# Reading a minibinder interface, one variant at a time

The target is a periplasmic divalent cation tolerance protein from Burkholderiales: MLRDDDVVLVISNAPDMLLAKRMAHVLVEDGLAACVNLGAPVLSVYRWKGEVEGADEIPLWIKTTYARHQAVVQTLAQLHPYEVPEIIVLPVIGGIASYLDWVREQSSGVDSQ

The starting design is a 92-residue minibinder: NRRIAPEFREEVIEIYRYYALSEQFLKDEGEELTEQEFDALFFAANDYVLDVKRSGGMSGEEKAAMLAAILARFNPRQQRILRKIVALLLRQ

In silico complex, binder last:
Amino acid sequence: MLRDDDVVLVISNAPDMLLAKRMAHVLVEDGLAACVNLGAPVLSVYRWKGEVEGADEIPLWIKTTYARHQAVVQTLAQLHPYEVPEIIVLPVIGGIASYLDWVREQSSGVDSQ
Amino acid sequence: NRRIAPEFREEVIEIYRYYALSEQFLKDEGEELTEQEFDALFFAANDYVLDVKRSGGMSGEEKAAMLAAILARFNPRQQRILRKIVALLLRQ
């Protein structure tokens, strides 16, 4: 059972770097996420509407809290251009305390800086 | 990419066009920006302009208040540049 201040990782994949950057900037500037890592392109292989396809995508690794995770998912769904966007939430079961505390501070969405 | 929803295809094309247009416009104006600084200003401006264009009843006072809130995130030089991008994109 996750508590509001537990740190979570939200993962998505964007069709390109420009759209990934847009998502990252909105999330951080709105205080919904402490940090978004944008990765090197990955090759995604999947079946879509009957066909096996491949496409390059940009991974997003979004550090936030359980309290914010629904707002992050909703914001990504509004920005993400896919019909079925990949947006999944994973618990962070531990880490270095100073980093986890920093994530909590930066994901408050208020003047708790 | 066939996974892009049809209703987003025009918006995706437009954001690429506006990004390139804004970058060239600022270069022509003699503004020197890092990529990170330009990205922050462009995305703020673009999101504001999209909100304004999609809102069918936003008053001039409401538009000014929203822009002021966005500008408050930036220093005076960046605010001037942001206003230039906003003006450019509103003409599109």

The site has two parts. A target helix presents greasy Leu18 and Leu19, positive Lys21 and Arg22, and negative Glu29, and is met mainly by the binder's first two helices. Nearby, the binder's N-terminal loop lies across target strands and a loop bearing Tyr46, Trp48, Pro81 and Tyr82.

Nothing here was tested at the bench; every structure and every effect on binding is a model's prediction. Each variant carries one or more binder substitutions and is compared with the current lead, initially the starting design.

## 1. p.Tyr19Met

Is predicted binding worse or better with p.Tyr19Met?

Result: Much worse. Tyr19, on the binder's first helix, rests against target Leu18. With methionine, the model cannot place the binder reliably, so there are no new contacts to read. A flexible chain may be a poor replacement for a broad, rigid ring.

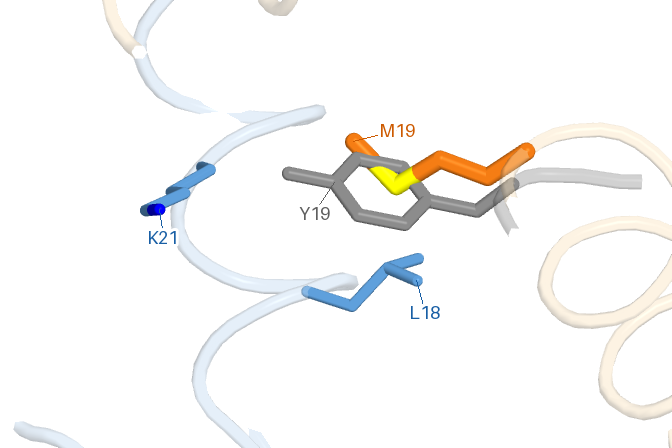
The p.Tyr19Met substitution beside target Leu18 and Lys21, with the old side chain gray, the new one orange and target residues blue. Dashes in these pictures mark polar contacts in a single prediction; only those that persist from model to model count as bonds in the text.

## 2. p.Leu50Ile

Does p.Leu50Ile help or hurt predicted binding?

Result: Neither. Leucine at this position on the binder's second helix only grazes target Arg22, and so does isoleucine. Exchanging similar side chains at the fringe seems to matter little, and the lead stays as it is.

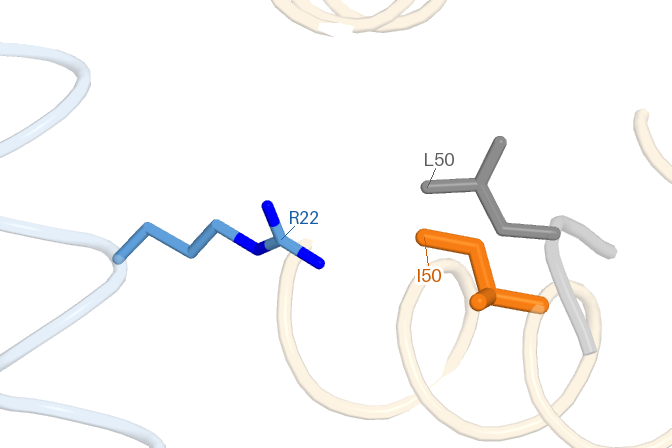
The p.Leu50Ile substitution near target Arg22.

## 3. p.Asp47Arg

Is the p.Asp47Arg variant predicted to bind more tightly than the current lead?

Result: Yes, more tightly. Asp47, on the binder's second helix, forms a salt bridge with target Arg22. Arginine gives that up, instead lying against target Val26 and pairing with Glu29 and Asp30. Binder Phe8 also gains contact with target Gln78 and His80.

A long, positive side chain appears to suit a position within reach of this acidic patch. The variant becomes the current lead.

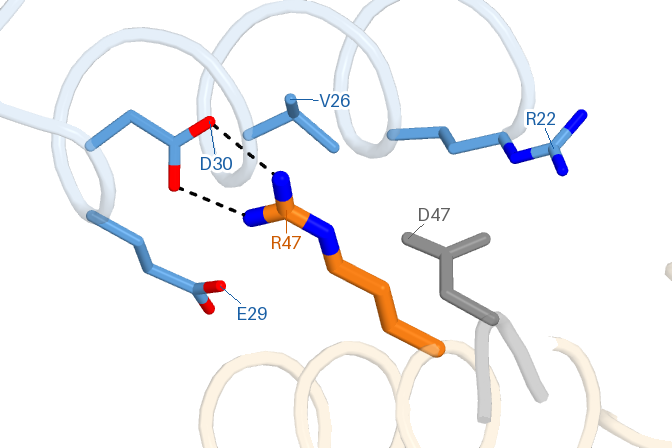
The p.Asp47Arg substitution with target Arg22, Val26, Glu29 and Asp30.

## 4. p.Ile4Gly

Does p.Ile4Gly damage predicted binding?

Result: It does, severely. Ile4, in the binder's N-terminal loop, sits against target Pro81 and Tyr82, whereas glycine only brushes Trp48 and Glu83. Binder Arg9 gains a hydrogen bond to the backbone of target Gln78, but the loop loses its salt bridge to target Glu53 and hydrogen bonds to Tyr46 and Pro81. Isoleucine probably steadies its neighbors as well as making contact itself.

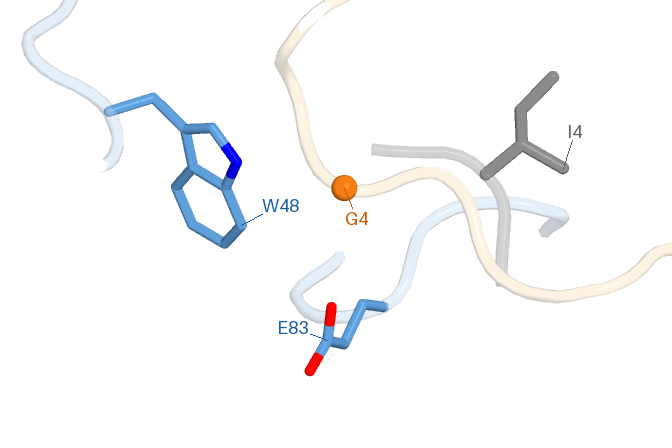
The p.Ile4Gly substitution near target Trp48 and Glu83, with the old binder laid onto the new pose.

## 5. p.Ile15Phe + p.Phe43His

Would the p.Ile15Phe + p.Phe43His variant be expected to lose grip on the target?

Result: Yes, its modelled grip loosens greatly. On the binder's first helix, Ile15 contacts target Arg22, and phenylalanine spreads onto Leu18 and Leu19 too. On the second helix, histidine keeps Phe43's contacts with target Arg22 and His25 but drops Leu18 and Lys21.

Binder Val12 also leaves target Leu19, and binder Phe8 leaves target Gln78. This variant alone cannot divide the blame between its substitutions.

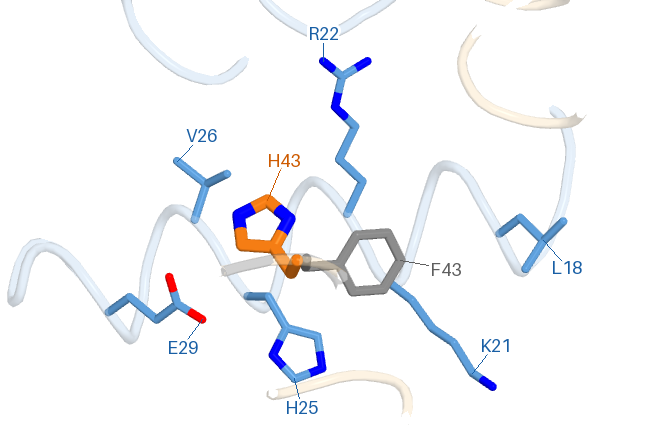
The p.Phe43His substitution with target Leu18, Lys21, Arg22, His25, Val26 and Glu29.

## 6. p.Arg3Leu + p.Tyr16Leu

If we make p.Arg3Leu + p.Tyr16Leu, do we lose predicted affinity?

Result: Yes, it falls sharply. Arg3, in the binder's loop, lies against target Tyr46, Trp48 and Tyr82, hydrogen-bonds to both tyrosines and forms a salt bridge with Glu57. Leucine retains only the backbone hydrogen bond to target Glu83.

On the binder's first helix, replacing Tyr16 preserves contact with target Leu18 but removes a hydrogen bond to Asp16. Both substitutions strip away polar interactions, so either could be costly.

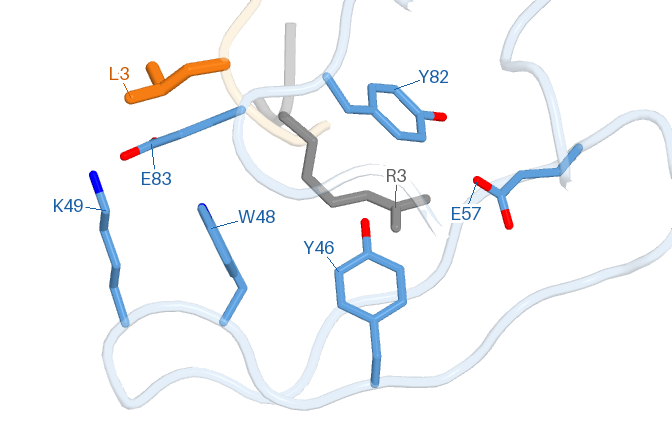
The p.Arg3Leu substitution with target Tyr46, Trp48, Lys49, Glu57, Tyr82 and Glu83.

## 7. p.Tyr16His + p.Phe43His

Is predicted binding worse or better with p.Tyr16His + p.Phe43His?

Result: Better. Binder His16 keeps the hydrogen bond to target Asp16, and its ring rests on Leu18 and Leu19 rather than Asp16 and Leu18. Binder His43 holds target Lys21, Arg22 and His25, releasing Leu18, which binder Ile15 now touches. Binder Val12 reaches target Pro81 as binder Ile4 leaves it, and binder Phe8 loses target Gln78 and His80.

Compact polar rings may fit this partly charged surface better, though the credit belongs to the pair. Both histidines join Arg47 in the current lead.

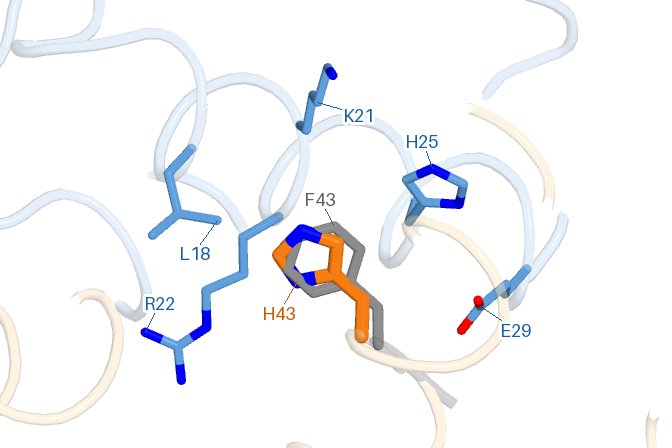
The p.Phe43His substitution with target Leu18, Lys21, Arg22, His25 and Glu29.

## 8. p.Arg3Tyr + p.Asp39Glu

Does p.Arg3Tyr + p.Asp39Glu help or hurt predicted binding?

Result: It hurts badly. Tyrosine at binder position 3 keeps target Trp48 and the backbone bond to Glu83, but loses Tyr46, Tyr82 and the Glu57 salt bridge. Binder Arg2 also loses its backbone hydrogen bond to target Trp48.

On the binder's second helix, Glu39 pairs with target Lys21 just as Asp39 does. Position 3 is therefore the likelier cause, although it is not isolated here.

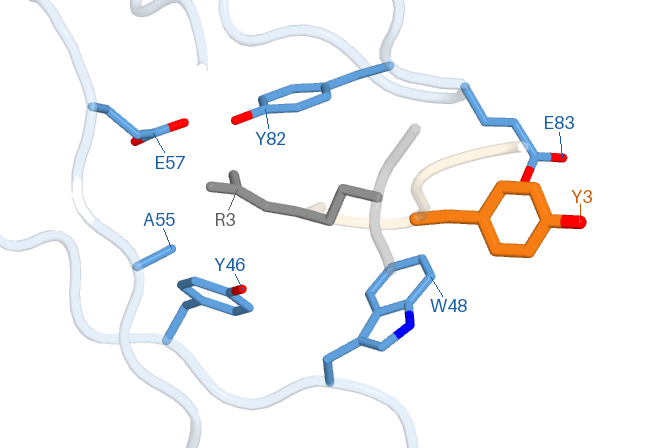
The p.Arg3Tyr substitution with target Tyr46, Trp48, Ala55, Glu57, Tyr82 and Glu83.

## 9. p.Ile15Arg

Is the p.Ile15Arg variant predicted to bind more tightly than the current lead?

Result: No, far less tightly. Binder Ile15 nestles against target Leu18 and Arg22. Arginine touches Leu18 and Leu19 but brings a positive charge close to Arg22, and binder His16 slips off target Leu19. Repulsion, along with a charge in a greasy spot, plausibly explains the loss.

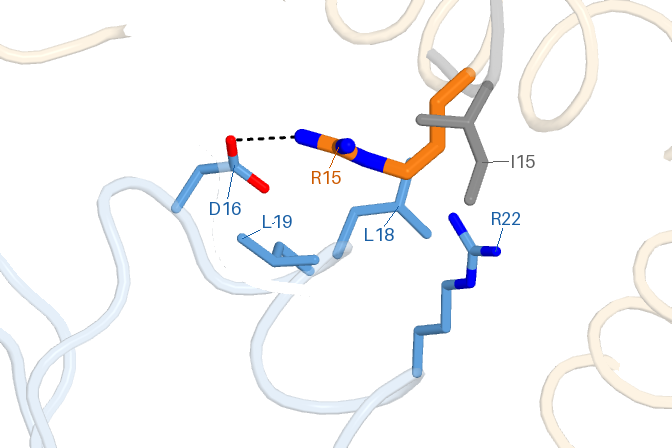
The p.Ile15Arg substitution with target Asp16, Leu18, Leu19 and Arg22.

## 10. p.Ile15Phe + p.Leu33Ala

Does p.Ile15Phe + p.Leu33Ala damage predicted binding?

Result: It does; binding is expected to suffer. Binder Phe15 adds target Leu19 to isoleucine's contacts, but binder Val12 loses that leucine, and binder Glu11 loses its salt bridge to target Arg22. Position 33, in a binder loop, makes no lasting contact as either residue. Crowding by the ring is a reasonable suspicion, though the alanine could affect the fold.

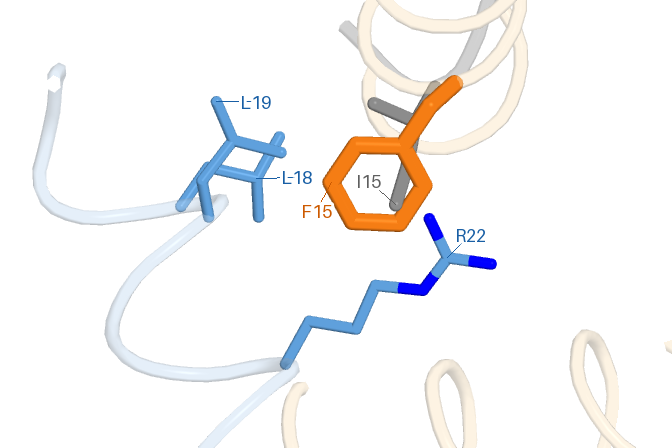
The p.Ile15Phe substitution with target Leu18, Leu19 and Arg22.

## 11. p.Phe25Leu + p.Ala44Pro

Would the p.Phe25Leu + p.Ala44Pro variant be expected to lose grip on the target?

Result: No, its modelled grip stays about the same, and the lead is unchanged. Position 25, on the binder's first helix, has no consistent target contact before or after. Position 44, on the second, just skims target Glu29 in both forms.

Proline often disturbs helices, and binder Arg47 and Arg73 both lose their salt bridges to target Glu29. The contacts do not explain why this costs so little, but those bridges may be dispensable.

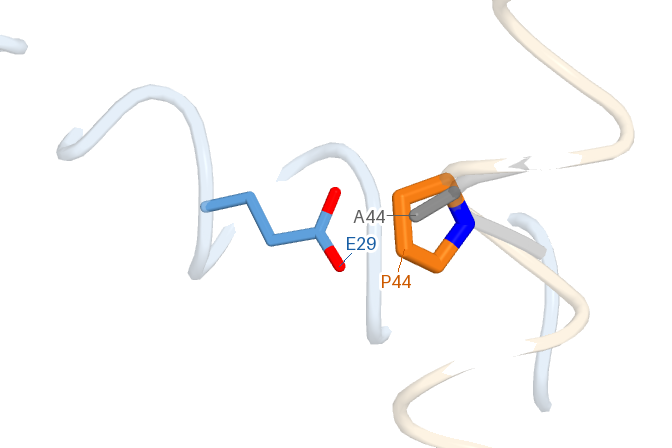
The p.Ala44Pro substitution near target Glu29.

## 12. p.Ile15Phe + p.Glu32Lys

If we make p.Ile15Phe + p.Glu32Lys, do we lose predicted affinity?

Result: Yes, it falls. The charge reversal lies in a binder loop that makes no stable contact at this position either way. Binder Phe15 again adds target Leu19 while binder Val12 loses it. The repeated pattern points toward phenylalanine, without yet isolating it.

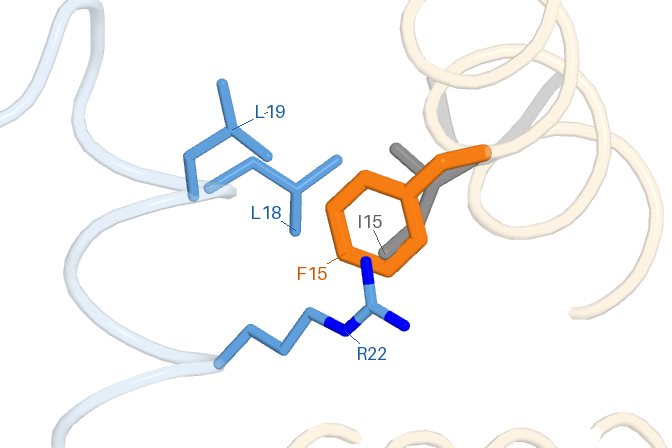
The p.Ile15Phe substitution beside target Leu18, Leu19 and Arg22.

## 13. p.Asn1Ser

Is predicted binding worse or better with p.Asn1Ser?

Result: Neither; it is essentially unchanged. The binder's first residue hydrogen-bonds to target Tyr82, which the shorter serine hardly reaches. A bond at a chain end, probably mobile and exposed to water, seems to be worth little. The lead keeps Asn1.

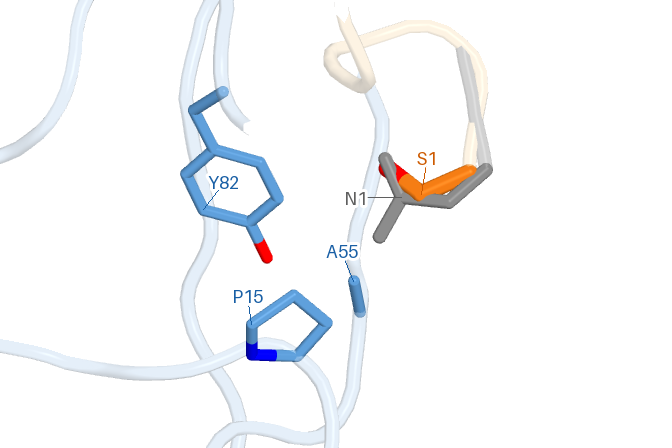
The p.Asn1Ser substitution with target Pro15, Ala55 and Tyr82.

## 14. p.Ile4Pro

Does p.Ile4Pro help or hurt predicted binding?

Result: It hurts a great deal. Proline trades binder Ile4's contact with target Tyr82 for one with Pro81. Binder Arg2 moves onto target Tyr82, losing its backbone hydrogen bond to Trp48 and its salt bridge with Glu53.

Flexible glycine and rigid proline both break that bridge. This suggests that isoleucine supplies the bulk and backbone shape that keep the loop aligned.

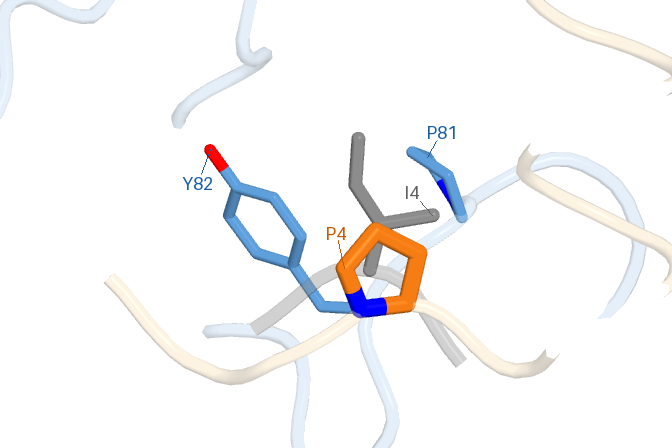
The p.Ile4Pro substitution with target Pro81 and Tyr82.

## 15. p.His16Tyr + p.Gln36Asn

Is the p.His16Tyr + p.Gln36Asn variant predicted to bind more tightly than the current lead?

Result: No, much less tightly. The restored binder Tyr16 still hydrogen-bonds to target Asp16, but lies on Asp16 and Leu18 rather than Leu18 and Leu19. Binder Val12 loses target Leu19 too.

Position 36, on the binder's second helix, has no regular target contact as either residue. That suggests histidine is the better fit at 16, at least alongside His43, though Asn36 may contribute to the loss.

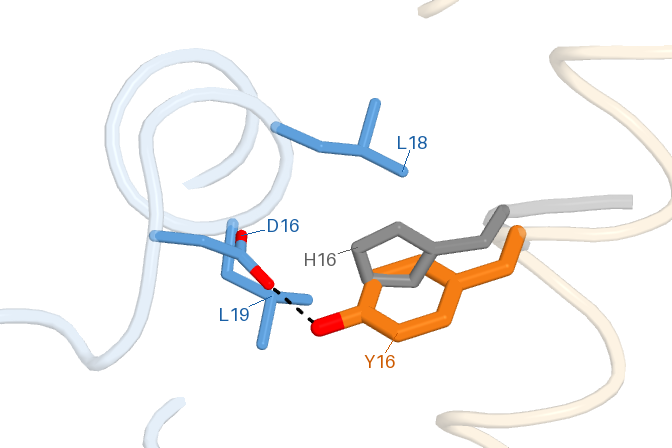
The p.His16Tyr substitution with target Asp16, Leu18 and Leu19.

## 16. p.His43Tyr

Does p.His43Tyr damage predicted binding?

Result: It does; computed binding weakens. Tyrosine keeps binder His43's contacts with target Lys21, Arg22 and His25, and adds a hydrogen bond to the backbone of Leu18. However, binder Ile15 loses target Leu18, and binder His16 loses target Leu19. The larger ring seems to gain its bond at the expense of the first helix's fit.

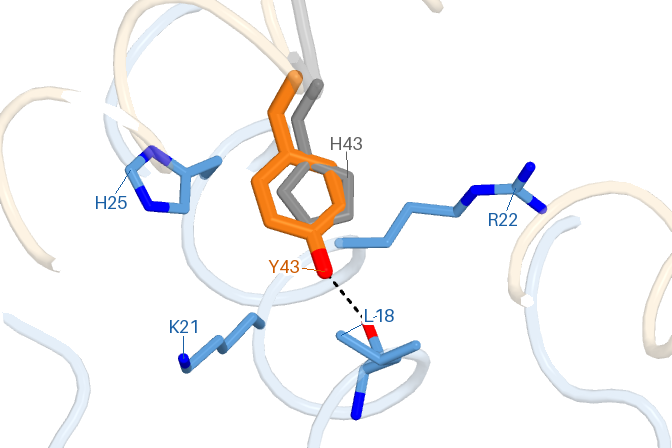
The p.His43Tyr substitution with target Leu18, Lys21, Arg22 and His25.

## 17. p.Tyr19Asp

Would the p.Tyr19Asp variant be expected to lose grip on the target?

Result: Yes, its modelled grip loosens drastically. Binder Tyr19 covers target Leu18, and with aspartate no trustworthy bound arrangement emerges. A small charged group is a poor partner for leucine, but greasy methionine fares badly too. The ring itself probably matters, either for contact or for supporting the binder's fold.

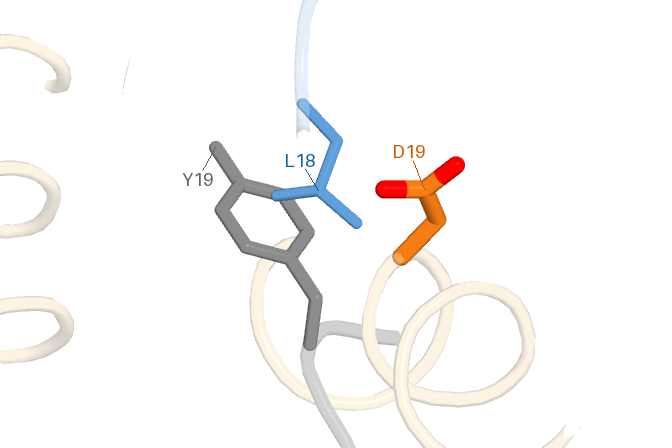
The p.Tyr19Asp substitution near target Leu18, with the variant laid onto the earlier design's pose.

## 18. p.Arg3Lys

If we make p.Arg3Lys, do we lose predicted affinity?

Result: No, it is about level. Lysine gives up binder Arg3's hydrogen bonds to target Tyr46 and Tyr82, but keeps the packing against both and Trp48, the Glu57 salt bridge and the backbone bond to Glu83.

Set beside the leucine and tyrosine variants, this suggests that a long, positive side chain matters more than the tyrosine hydrogen bonds. The lead retains arginine.

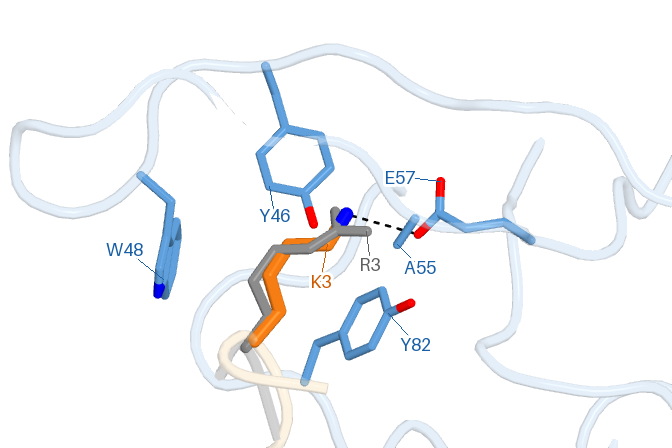
The p.Arg3Lys substitution with target Tyr46, Trp48, Ala55, Glu57 and Tyr82.

## 19. p.Ile15Phe

Is predicted binding worse or better with p.Ile15Phe on its own?

Result: Worse. Binder Phe15 keeps target Leu18 and Arg22 and takes over Leu19 from binder Val12, while binder Ile4 regains target Pro81. Phenylalanine alone is thus enough for a loss like those in variants 10 and 12. Its ring probably crowds a space that isoleucine already fills well.

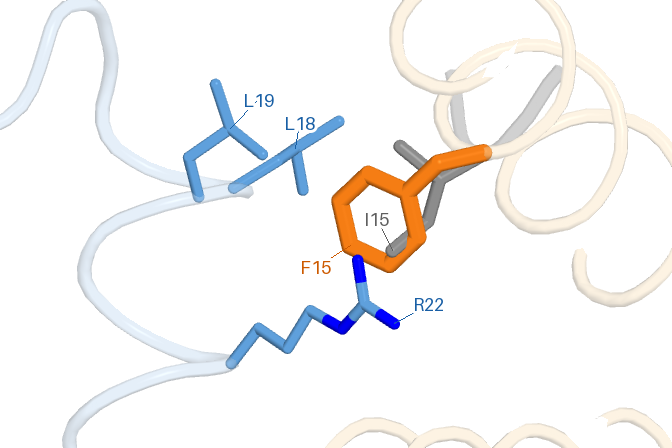
The p.Ile15Phe substitution among target Leu18, Leu19 and Arg22.

## What this target wants

The best design is variant 7, which carries p.Tyr16His + p.Phe43His + p.Asp47Arg relative to the start. It is predicted to bind far better than the starting design, with a confidently modelled interface.

Its sequence is: NRRIAPEFREEVIEIHRYYALSEQFLKDEGEELTEQEFDALFHAANRYVLDVKRSGGMSGEEKAAMLAAILARFNPRQQRILRKIVALLLRQ

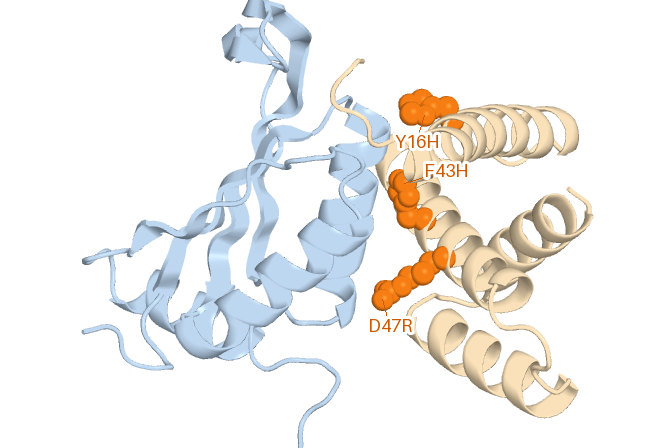
The whole final complex, with the target pale blue, the binder pale orange and the side chains that differ from the start as orange spheres.

In the binder's N-terminal loop, the predictions favor arginine or lysine at position 3, lying across the target's aromatic residues and reaching Glu57. Isoleucine at 4 appears to keep the loop in place.

Around target Leu18, Leu19 and Arg22, they favor a close fit: a medium-sized hydrophobic residue at binder position 15, tyrosine at 19, and histidines at 16 and 43, which are best supported as a pair. At binder position 47, they favor arginine reaching toward target Val26, Glu29 and Asp30. Binder positions 1 and 50 tolerate the conservative substitutions tried.

The predictions argue against uncharged replacements at binder position 3, glycine or proline at 4, a large ring or positive charge at 15, removing the ring at 19, and tyrosine at 43. On this surface, an added contact can be a poor bargain when it displaces a neighbor.